The target is a YqgF/RNase H-like domain-containing protein from Sporomusaceae.

Target sequence: MSQYIIAVDPGREKCGIAVVESNEDAVLQQVVETAYLVSCVRQLAEQYATLTVILGDGTAHKQAETELRGVQVGDKLLNVKLINEKHSTEEARHLYWKYNPPKGLKRLIPVSMQVPPEPVDGYVAIILAHRYLRGGRR

Starting minibinder sequence: QPPMEKGIPLIKQEDGSYALVPVKGLYKNFARFEEDGVVFWAPKDVSEEELKEIIKNNPDYEEVKKKVLQ

Computed backbone of the complex, before any changes:
């Protein structure tokens, strides 16, 4: 039976959110305004029957950590675990291009010289979830 | 690898209302509806009839719809 975890790439204005299965499949990813972070995570914790929230330790993580640790689902609090974000944006850009290859004439330009046309915060959240699943809590 | 698409998740607020926030995302295990040419994702306990009431009663819906359809 699959288990799910929620991962968050915190930000001052926008947050990346992902839900990832224990087999590393991403079943949800999105970028939302930070004002909706708590309500989104509460809804996802309910929908996927999980309390596990992996939170990146980036610049804006302290506010998100405080808010998320206060969230109850039923009678239980979320289990917020910090994870290192070092190099996660670079990995997320690589992941973005894997799933969104350039089309047309842009195929002639190396992706290392292109900037993703969309925020990659959701892909960062997937990377954080993968780091947790592959390394556990260590 | 699941495809991302443009649409509007229904985000339940503390007061029981729903916020409509246009995104490009992936939503497995959510109910998926199409209304007015727009994709919606909602908790599985939301029916199509409830969806129509939620969007009808949301004052931001027409503005959000324009952003998704552009």
């Amino acid at each position: 039976m699959s288990q799910y975890i929620i991962a968050v790439d915190p930000g001052r204005e926008k947050c990346g959110i992902a839900v990832v299965e224990s087999n590393e499949d991403a079943v949800l990813q999105q970028v939302v305004e930070t004002a909706y972070l708590v309500s989104c995570v509460r809804q996802l914790a309910e929908q996927y029957a999980t309390l596990t929230v992996i939170l990146g330790d980036g610049t804006a993580h302290k506010q998100a950590e405080t808010e998320l640790r206060g969230v109850q689902v039923g009678d239980k609090l979320l289990n917020v675990k910090l994870i290192n974000e070092k190099h996660s944006t670079e990995e997320a850009r690589h992941l973005y291009w894997k799933y969104n290859p350039p089309k047309g004439l842009k195929r002639l330009i190396p992706v290392s010289m292109q900037v993703p046309p969309e925020p990659v915060d959701g892909y960062v959240a997937i990377i954080l979830a993968h780091r947790y699943l592959r390394g556990g809590r260590r | 690898q699941p495809p991302m698409e443009k649409g509007i998740p229904l985000i339940k607020q503390e007061d029981g209302s729903y916020a409509l926030v246009p995104v490009k995302g992936l939503y497995k295990n959510f109910a998926r509806f199409e209304e007015d040419g727009v994709v919606f994702w909602a908790p599985k306990d939301v029916s199509e009839e409830e969806l129509k009431e939620i969007i009808k009663n949301n004052p931001d819906y027409e503005e959000v719809k324009k952003k998704v359809l552009q």

All structures and effects on binding described here are inferred by computation, and none has been measured.

## Candidate 1: L10I and I11Q

The first candidate alters two neighbours in the binder's first strand. L10 makes a backbone hydrogen bond to target Q43, while I11 rests against S39 and C40 on the same target helix. Together, L10I and I11Q are expected to reduce affinity sharply. No reliable complex emerges, although a polar glutamine may be a poor substitute for a nonpolar side chain lying against the helix.

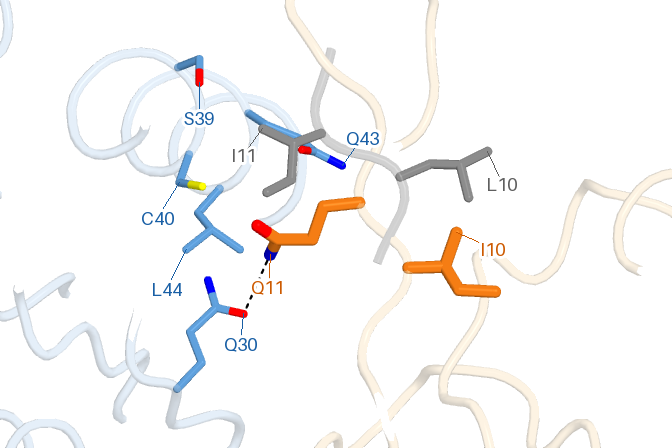
L10I and I11Q, with old side chains in gray, new ones in orange, and target Q30, S39, C40, Q43 and L44 in blue. Throughout, dashed lines are the polar contacts of just the one model drawn; a bond that most other predictions lack is treated as absent in the text.

## Candidate 2: Q1I, L10F and Y27A

In the starting design, binder Q1 touches target Y99, L10 bonds to target Q43, and Y27, in the second strand, lies against target L28 and hydrogen-bonds to Q30. With Q1I, L10F and Y27A, the binder is predicted to bind far more weakly. Its placement is uncertain. Removing the tyrosine ring is a plausible cause, but is not tested alone.

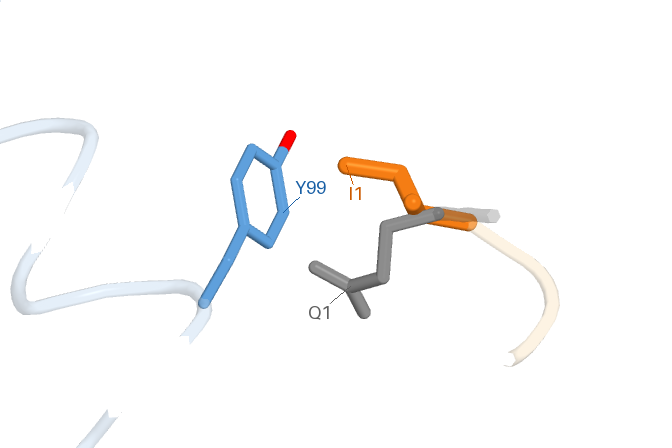
Q1I beside target Y99, with the candidate superimposed on the earlier pose.

## Candidate 3: Q13K, L26Y and D45S

L26Y changes a second-strand residue whose backbone pairs with target Q29, while Q13K (first strand) and D45S (a loop) affect positions with no stable contact. The combination is expected to hurt. Y26 keeps the pairing, meets target V27 and L28, and bonds to the backbone of target A26. K13 grazes target S39 and R42, and binder K12 and E14 also gain contacts. These gains do not explain the result, though a lysine near R42 may bring charge repulsion.

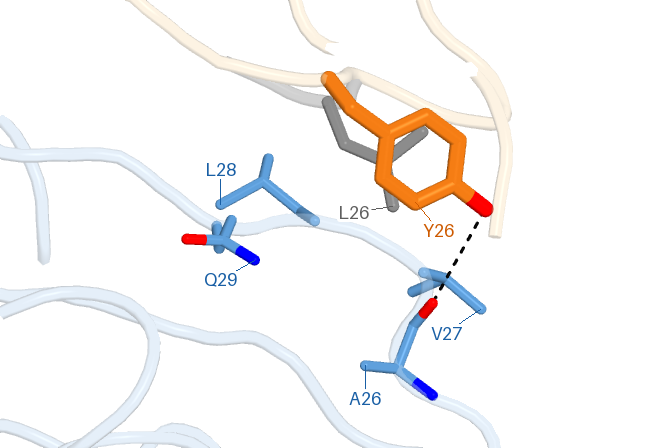
L26Y with target A26, V27, L28 and Q29.

## Candidate 4: Y27N, K28L and F30Q

These mutations cover binder Y27, which contacts target L28 and Q30, and the loop after it, where K28 pairs with the backbone of target V27 and F30 sits against target L28 and Y48. Predicted binding is weaker than for the starting design. L28 of the binder preserves the lysine's contacts, but N27 loses the bond to target Q30, and the new glutamine turns to target Q47. Losing two aromatic rings probably leaves a hydrophobic patch less well covered.

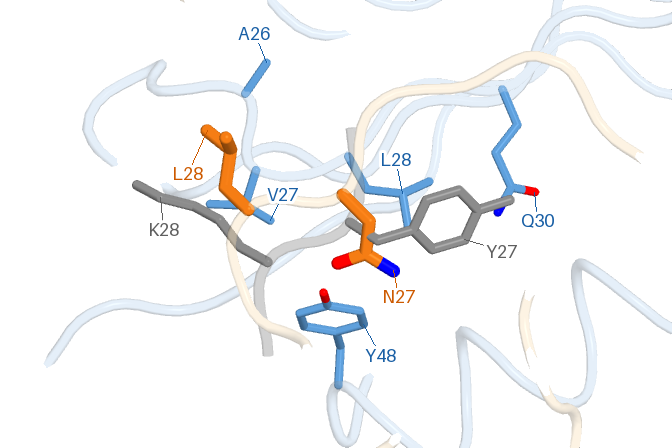
Y27N and K28L among target A26, V27, L28, Q30 and Y48.

## Candidate 5: K24Q and Y27P

In the second strand, K24Q replaces a lysine that forms a salt bridge with target E118, and Y27P removes the ring beside target L28 and Q30. A large loss of affinity is expected, and the binder cannot be placed reliably. Proline lacks a backbone NH and suits strands poorly, so it may disturb this segment as well as removing side-chain contacts.

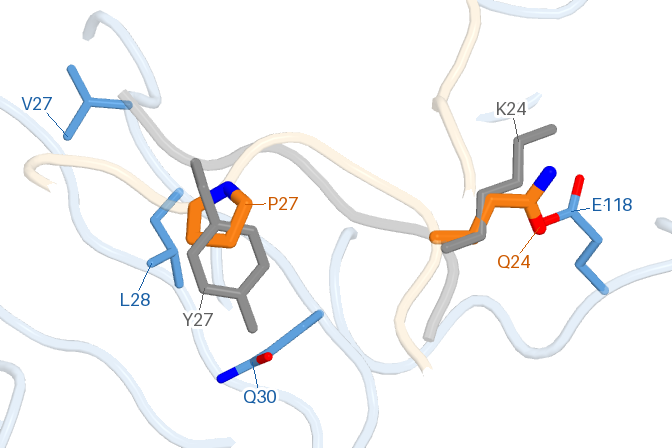
K24Q and Y27P laid onto the earlier pose, near target V27, L28, Q30 and E118.

## Candidate 6: Q1L, Y27A and K28V

Y27A again shortens the side chain facing target L28 and Q30, now with Q1L at the contact with target Y99 and K28V at the contact with target V27. The set is expected to hurt badly. Without a dependable complex the cause stays open, but the result fits a need for a large side chain at binder position 27.

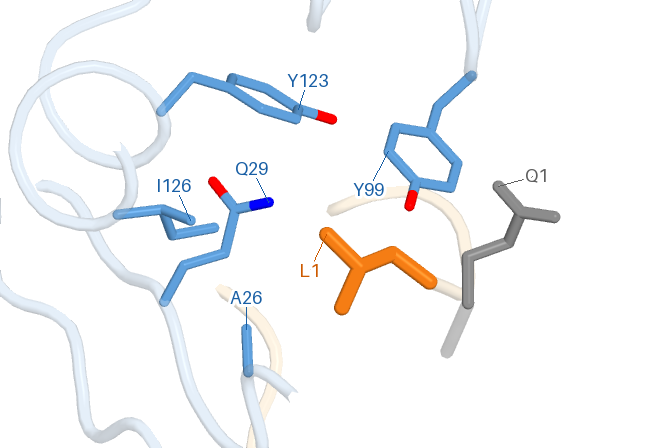
Q1L with target A26, Q29, Y99, Y123 and I126.

## Candidate 7: P9Y, Q13E and N29D

Binder P9, in the first strand, only brushes target Q30, and neither Q13 nor the loop residue N29 has a lasting partner. P9Y, Q13E and N29D are expected to enhance affinity greatly, and this candidate becomes the current lead.

All three new side chains engage the target helix. Y9 lies against C40 and hydrogen-bonds to Q43, E13 forms a salt bridge with R42, and D29 touches and hydrogen-bonds to Y48. Elsewhere, binder Q1 gains a bond to target Q29, and K28 to the backbone of target A26. Anchoring at several points along the helix probably accounts for the gain, although no single mutation can be credited.

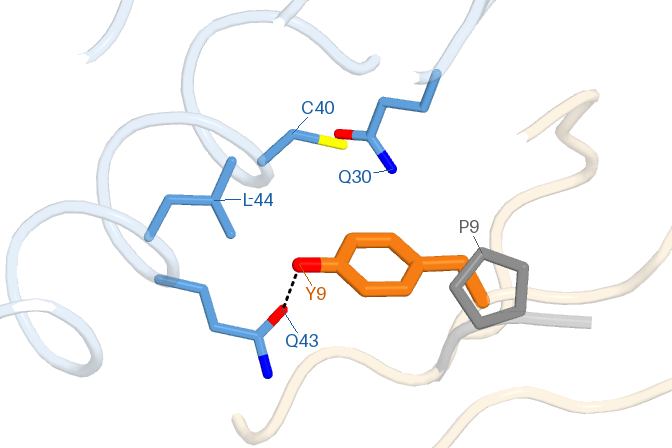
P9Y facing target Q30, C40, Q43 and L44.

## Candidate 8: Y9Q and P22V

Y9Q replaces the new tyrosine at target C40 and Q43, and P22V replaces a second-strand proline resting on target Y36. This candidate is predicted to bind much more weakly than the current lead. Its binding mode is unresolved, but either ring may supply a fit to the helix that its replacement lacks.

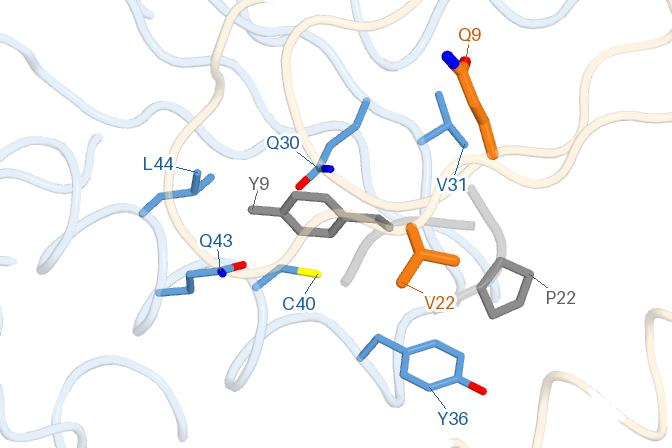
Y9Q and P22V superimposed on the earlier pose, with target residues including Y36, C40 and Q43.

## Candidate 9: L10H, V21I and Y27E

Binder L10 bonds through its backbone to target Q43, V21 sits against target V32 and Y36, and Y27 covers target L28 and Q30. Introducing L10H, V21I and Y27E is expected to reduce affinity severely. No trustworthy contacts can be read, though a charged glutamate would seem ill suited to the nonpolar surface of target L28.

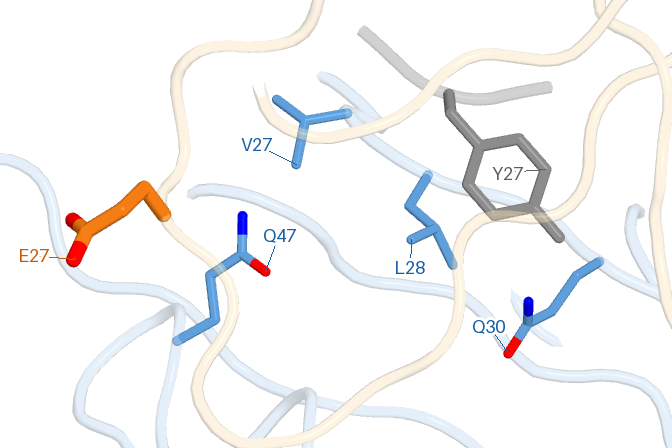
Y27E laid onto the earlier pose, beside target V27, L28, Q30 and Q47.

## Candidate 10: P3K, K24L and Y27V

P3K changes a loop residue that skims target N100. K24L alters the residue that pairs with the backbone of target V31 and bridges to E118, and Y27V alters the contact with target L28 and Q30. Much weaker binding is predicted. K3 hardly reaches target E118, L24 keeps its backbone bond but trades the salt bridge for contact with target P119, and V27 retains only target L28. Binder Q1 and M4 lose contacts, while Y9, K28 and D29 gain some. Loss of the tyrosine is again a likely contributor.

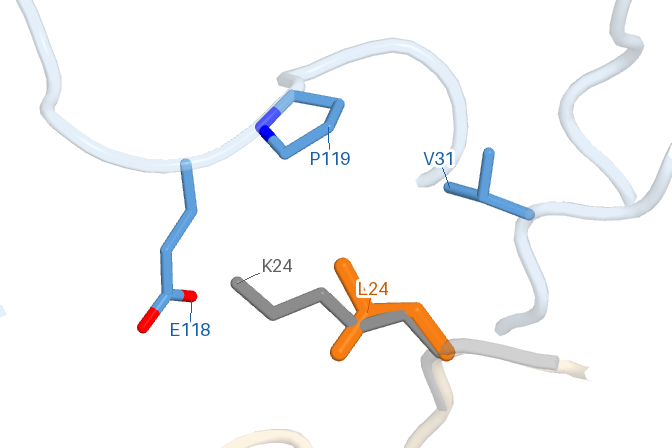
K24L near target V31, E118 and P119.

## Candidate 11: I11A and G25S

I11A trims the side chain lying across target S39, C40 and Q43, while G25S adds one where the second strand passes lightly over target Q29 and Q30. The pair is expected to hurt considerably. S25 bonds to the backbone of target Q29 and touches Q30, but A11 keeps only a marginal contact with target Q43, and binder Q1 and L10 lose their hydrogen bonds. The shape of isoleucine may help seat the first strand on the helix.

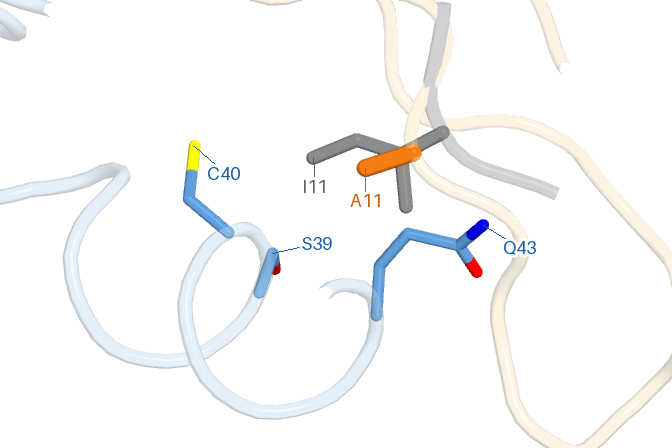
I11A opposite target S39, C40 and Q43.

## Candidate 12: Y9M, K24E and L26E

Y9M replaces the ring at target C40 and Q43, K24E reverses the charge facing target E118, and L26E puts an acid beside target Q29. Affinity is expected to fall steeply. Both glutamates keep their backbone pairing, and E26 adds a bond to target Q29, but M9 merely grazes target Q30 and binder Q1 and M4 lose contacts. The lost hold on the helix and an acid near E118 are both plausible causes.

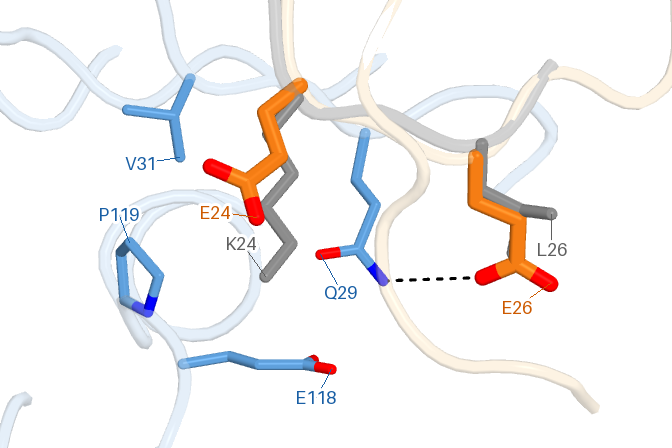
K24E and L26E with target Q29, V31, E118 and P119.

## Candidate 13: V23T, K24E and D29N

Here K24E, at the salt bridge to target E118, accompanies V23T, at a contact with target V32, and D29N, which reverts the residue bonded to target Y48. The candidate is predicted to bind far more weakly. T23 bonds to the backbone of target V31, E24 lies close to the like-charged E118, and N29 leaves Y48 for a faint contact with target Q47. Repulsion and the missing bond to Y48 offer the likeliest explanation.

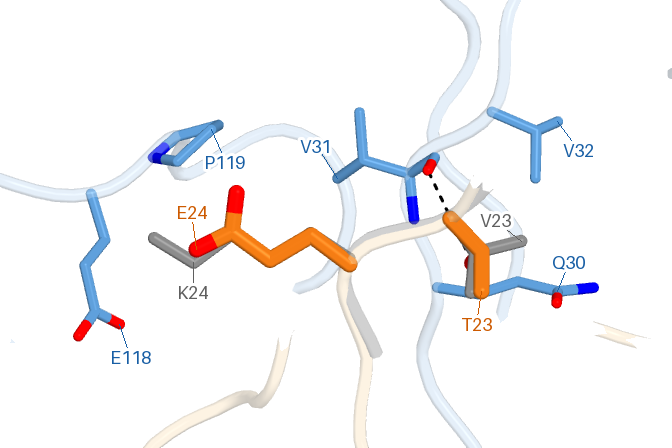
K24E and V23T alongside target Q30, V31, V32, E118 and P119.

## Candidate 14: L20V and K67E

Binder L20 has only slight contact with target Y36, whereas K67, in the binder's second helix, forms a salt bridge with target E33. L20V and K67E together are expected to reduce affinity. V20 behaves much as the leucine does, but E67 now sets one carboxylate near another, which suggests that the charge reversal is responsible.

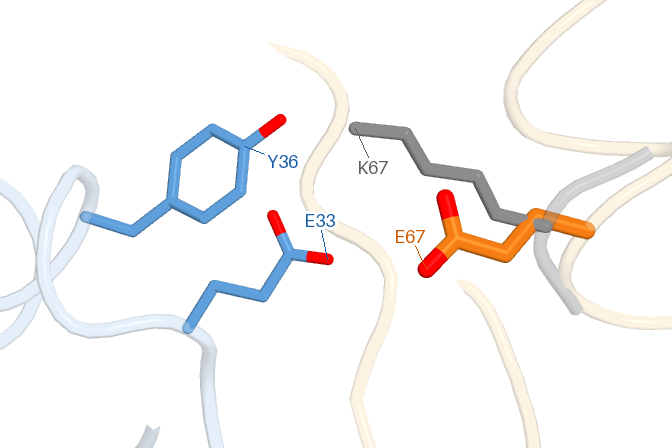
K67E near target E33 and Y36.

## Candidate 15: Y9M, Y27P and N57E

Y9M removes the tyrosine at target C40 and Q43, and Y27P the one at target L28 and Q30. N57E, in the binder's first helix, has no steady partner to lose. The mutations are expected to hurt. M9 makes only glancing contacts, P27 keeps target L28 alone, and the binder shifts, with Q1 finding new bonds and M4 losing contacts. The two tyrosines may help fix the binder's orientation.

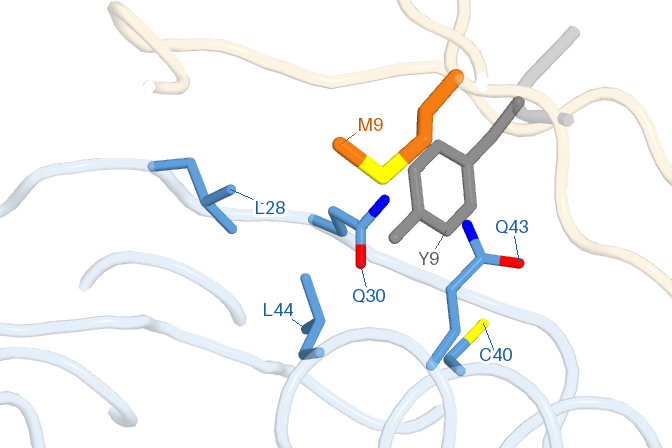
Y9M among target L28, Q30, C40, Q43 and L44.

## Candidate 16: A19L and V23T

In the second strand, A19L enlarges a residue with no stable contact, and V23T adds a hydroxyl where valine touches target V32. This candidate is predicted to bind more tightly and replaces candidate 7 as the current lead. L19 reaches target Y36, T23 bonds to the backbone of target V31, and binder Y9 gains contact with target Q30. Leucine against an aromatic ring plausibly buries more nonpolar surface, though the two mutations are not separated. The presence of V23T here suggests that it is not the main liability in candidate 13.

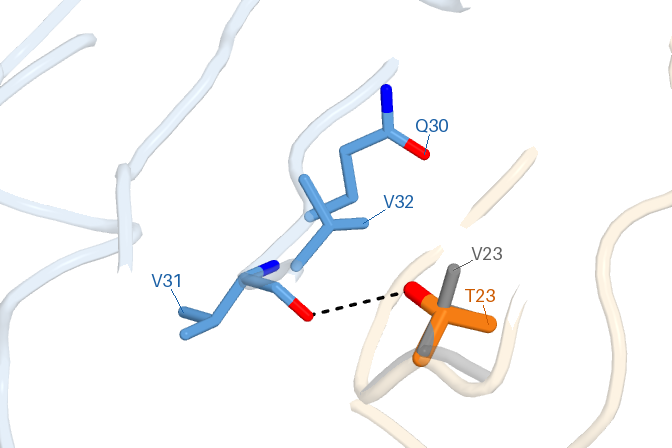
V23T beside target Q30, V31 and V32.

## Candidate 17: Q1V, I11Y and V21Q

Binder Q1 contacts target Q29 and Y99, I11 lies on target S39, C40 and Q43, and V21 meets target V32 and Y36. Q1V, I11Y and V21Q are expected to reduce affinity greatly, and no well-defined complex results. Tyrosine may be too bulky for position 11, and glutamine too polar for position 21.

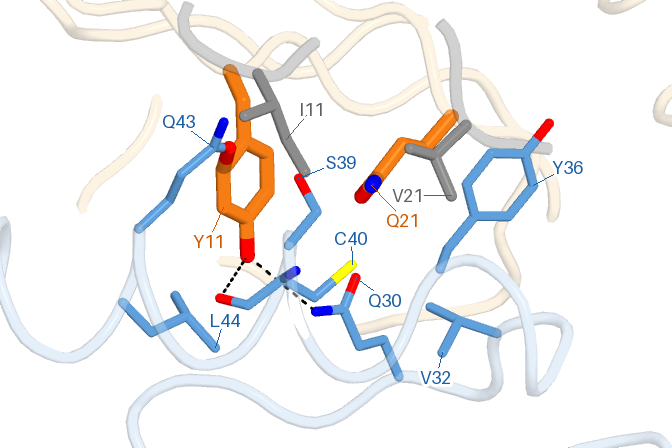
I11Y and V21Q with target residues including V32, Y36, S39, C40 and Q43.

## Candidate 18: K24Y, L26F and P43L

K24Y and L26F place rings on residues whose backbones pair with target V31 and Q29, the lysine also bridging to target E118. P43L changes a binder loop residue with no persistent contact. The combination is expected to help, and all three mutations join the current lead.

Both backbone bonds survive. Y24 lies against target V31, E118 and P119, F26 spreads over target A26 through Q29, and L43 meets target Q43. Broader packing appears to outweigh the loss of the salt bridge, of a contact from binder M4, and of hydrogen bonds from binder T23 and K28, although each mutation's share is unknown.

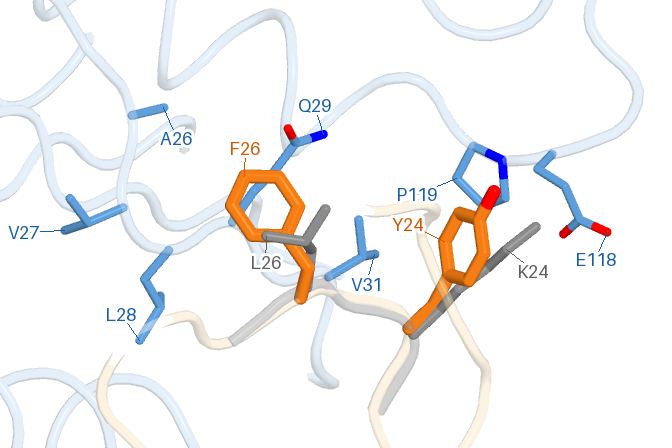
K24Y and L26F against target A26, V27, L28, Q29, V31, E118 and P119.

## What the predictions favor

Candidate 18 is the best design overall and is predicted to bind far more tightly than the start. It carries P9Y, Q13E, A19L, V23T, K24Y, L26F, N29D and P43L.

Final sequence: QPPMEKGIYLIKEEDGSYLLVPTYGFYKDFARFEEDGVVFWALKDVSEEELKEIIKNNPDYEEVKKKVLQ

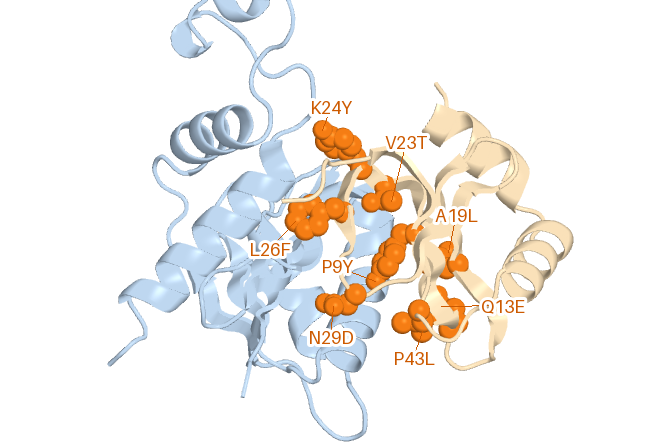
The final complex, with the target in pale blue, the binder in pale orange, and side chains that differ from the start as orange spheres.

The predictions favor a binder whose backbone at positions 24, 26 and 28 pairs with target V31, Q29 and V27, reinforced by aromatic side chains at binder positions 24, 26, 27 and 30. Every candidate that replaces Y27 is expected to lose affinity, although each carries other mutations too. A ring is no guarantee, since tyrosine at position 26 appears in a candidate with weaker predicted binding.

Against the target helix, the favored binder has tyrosine at position 9, isoleucine at 11, and nonpolar residues at 19, 21 and 22 around target Y36. Acids at binder positions 13 and 29 complement target R42 and Y48, and lysine at 67 complements target E33. The predictions disfavor acids at binder positions 24 and 67, where they face target E118 and E33, as well as removing the rings at 9 and 27 or making position 11 much smaller, larger or more polar.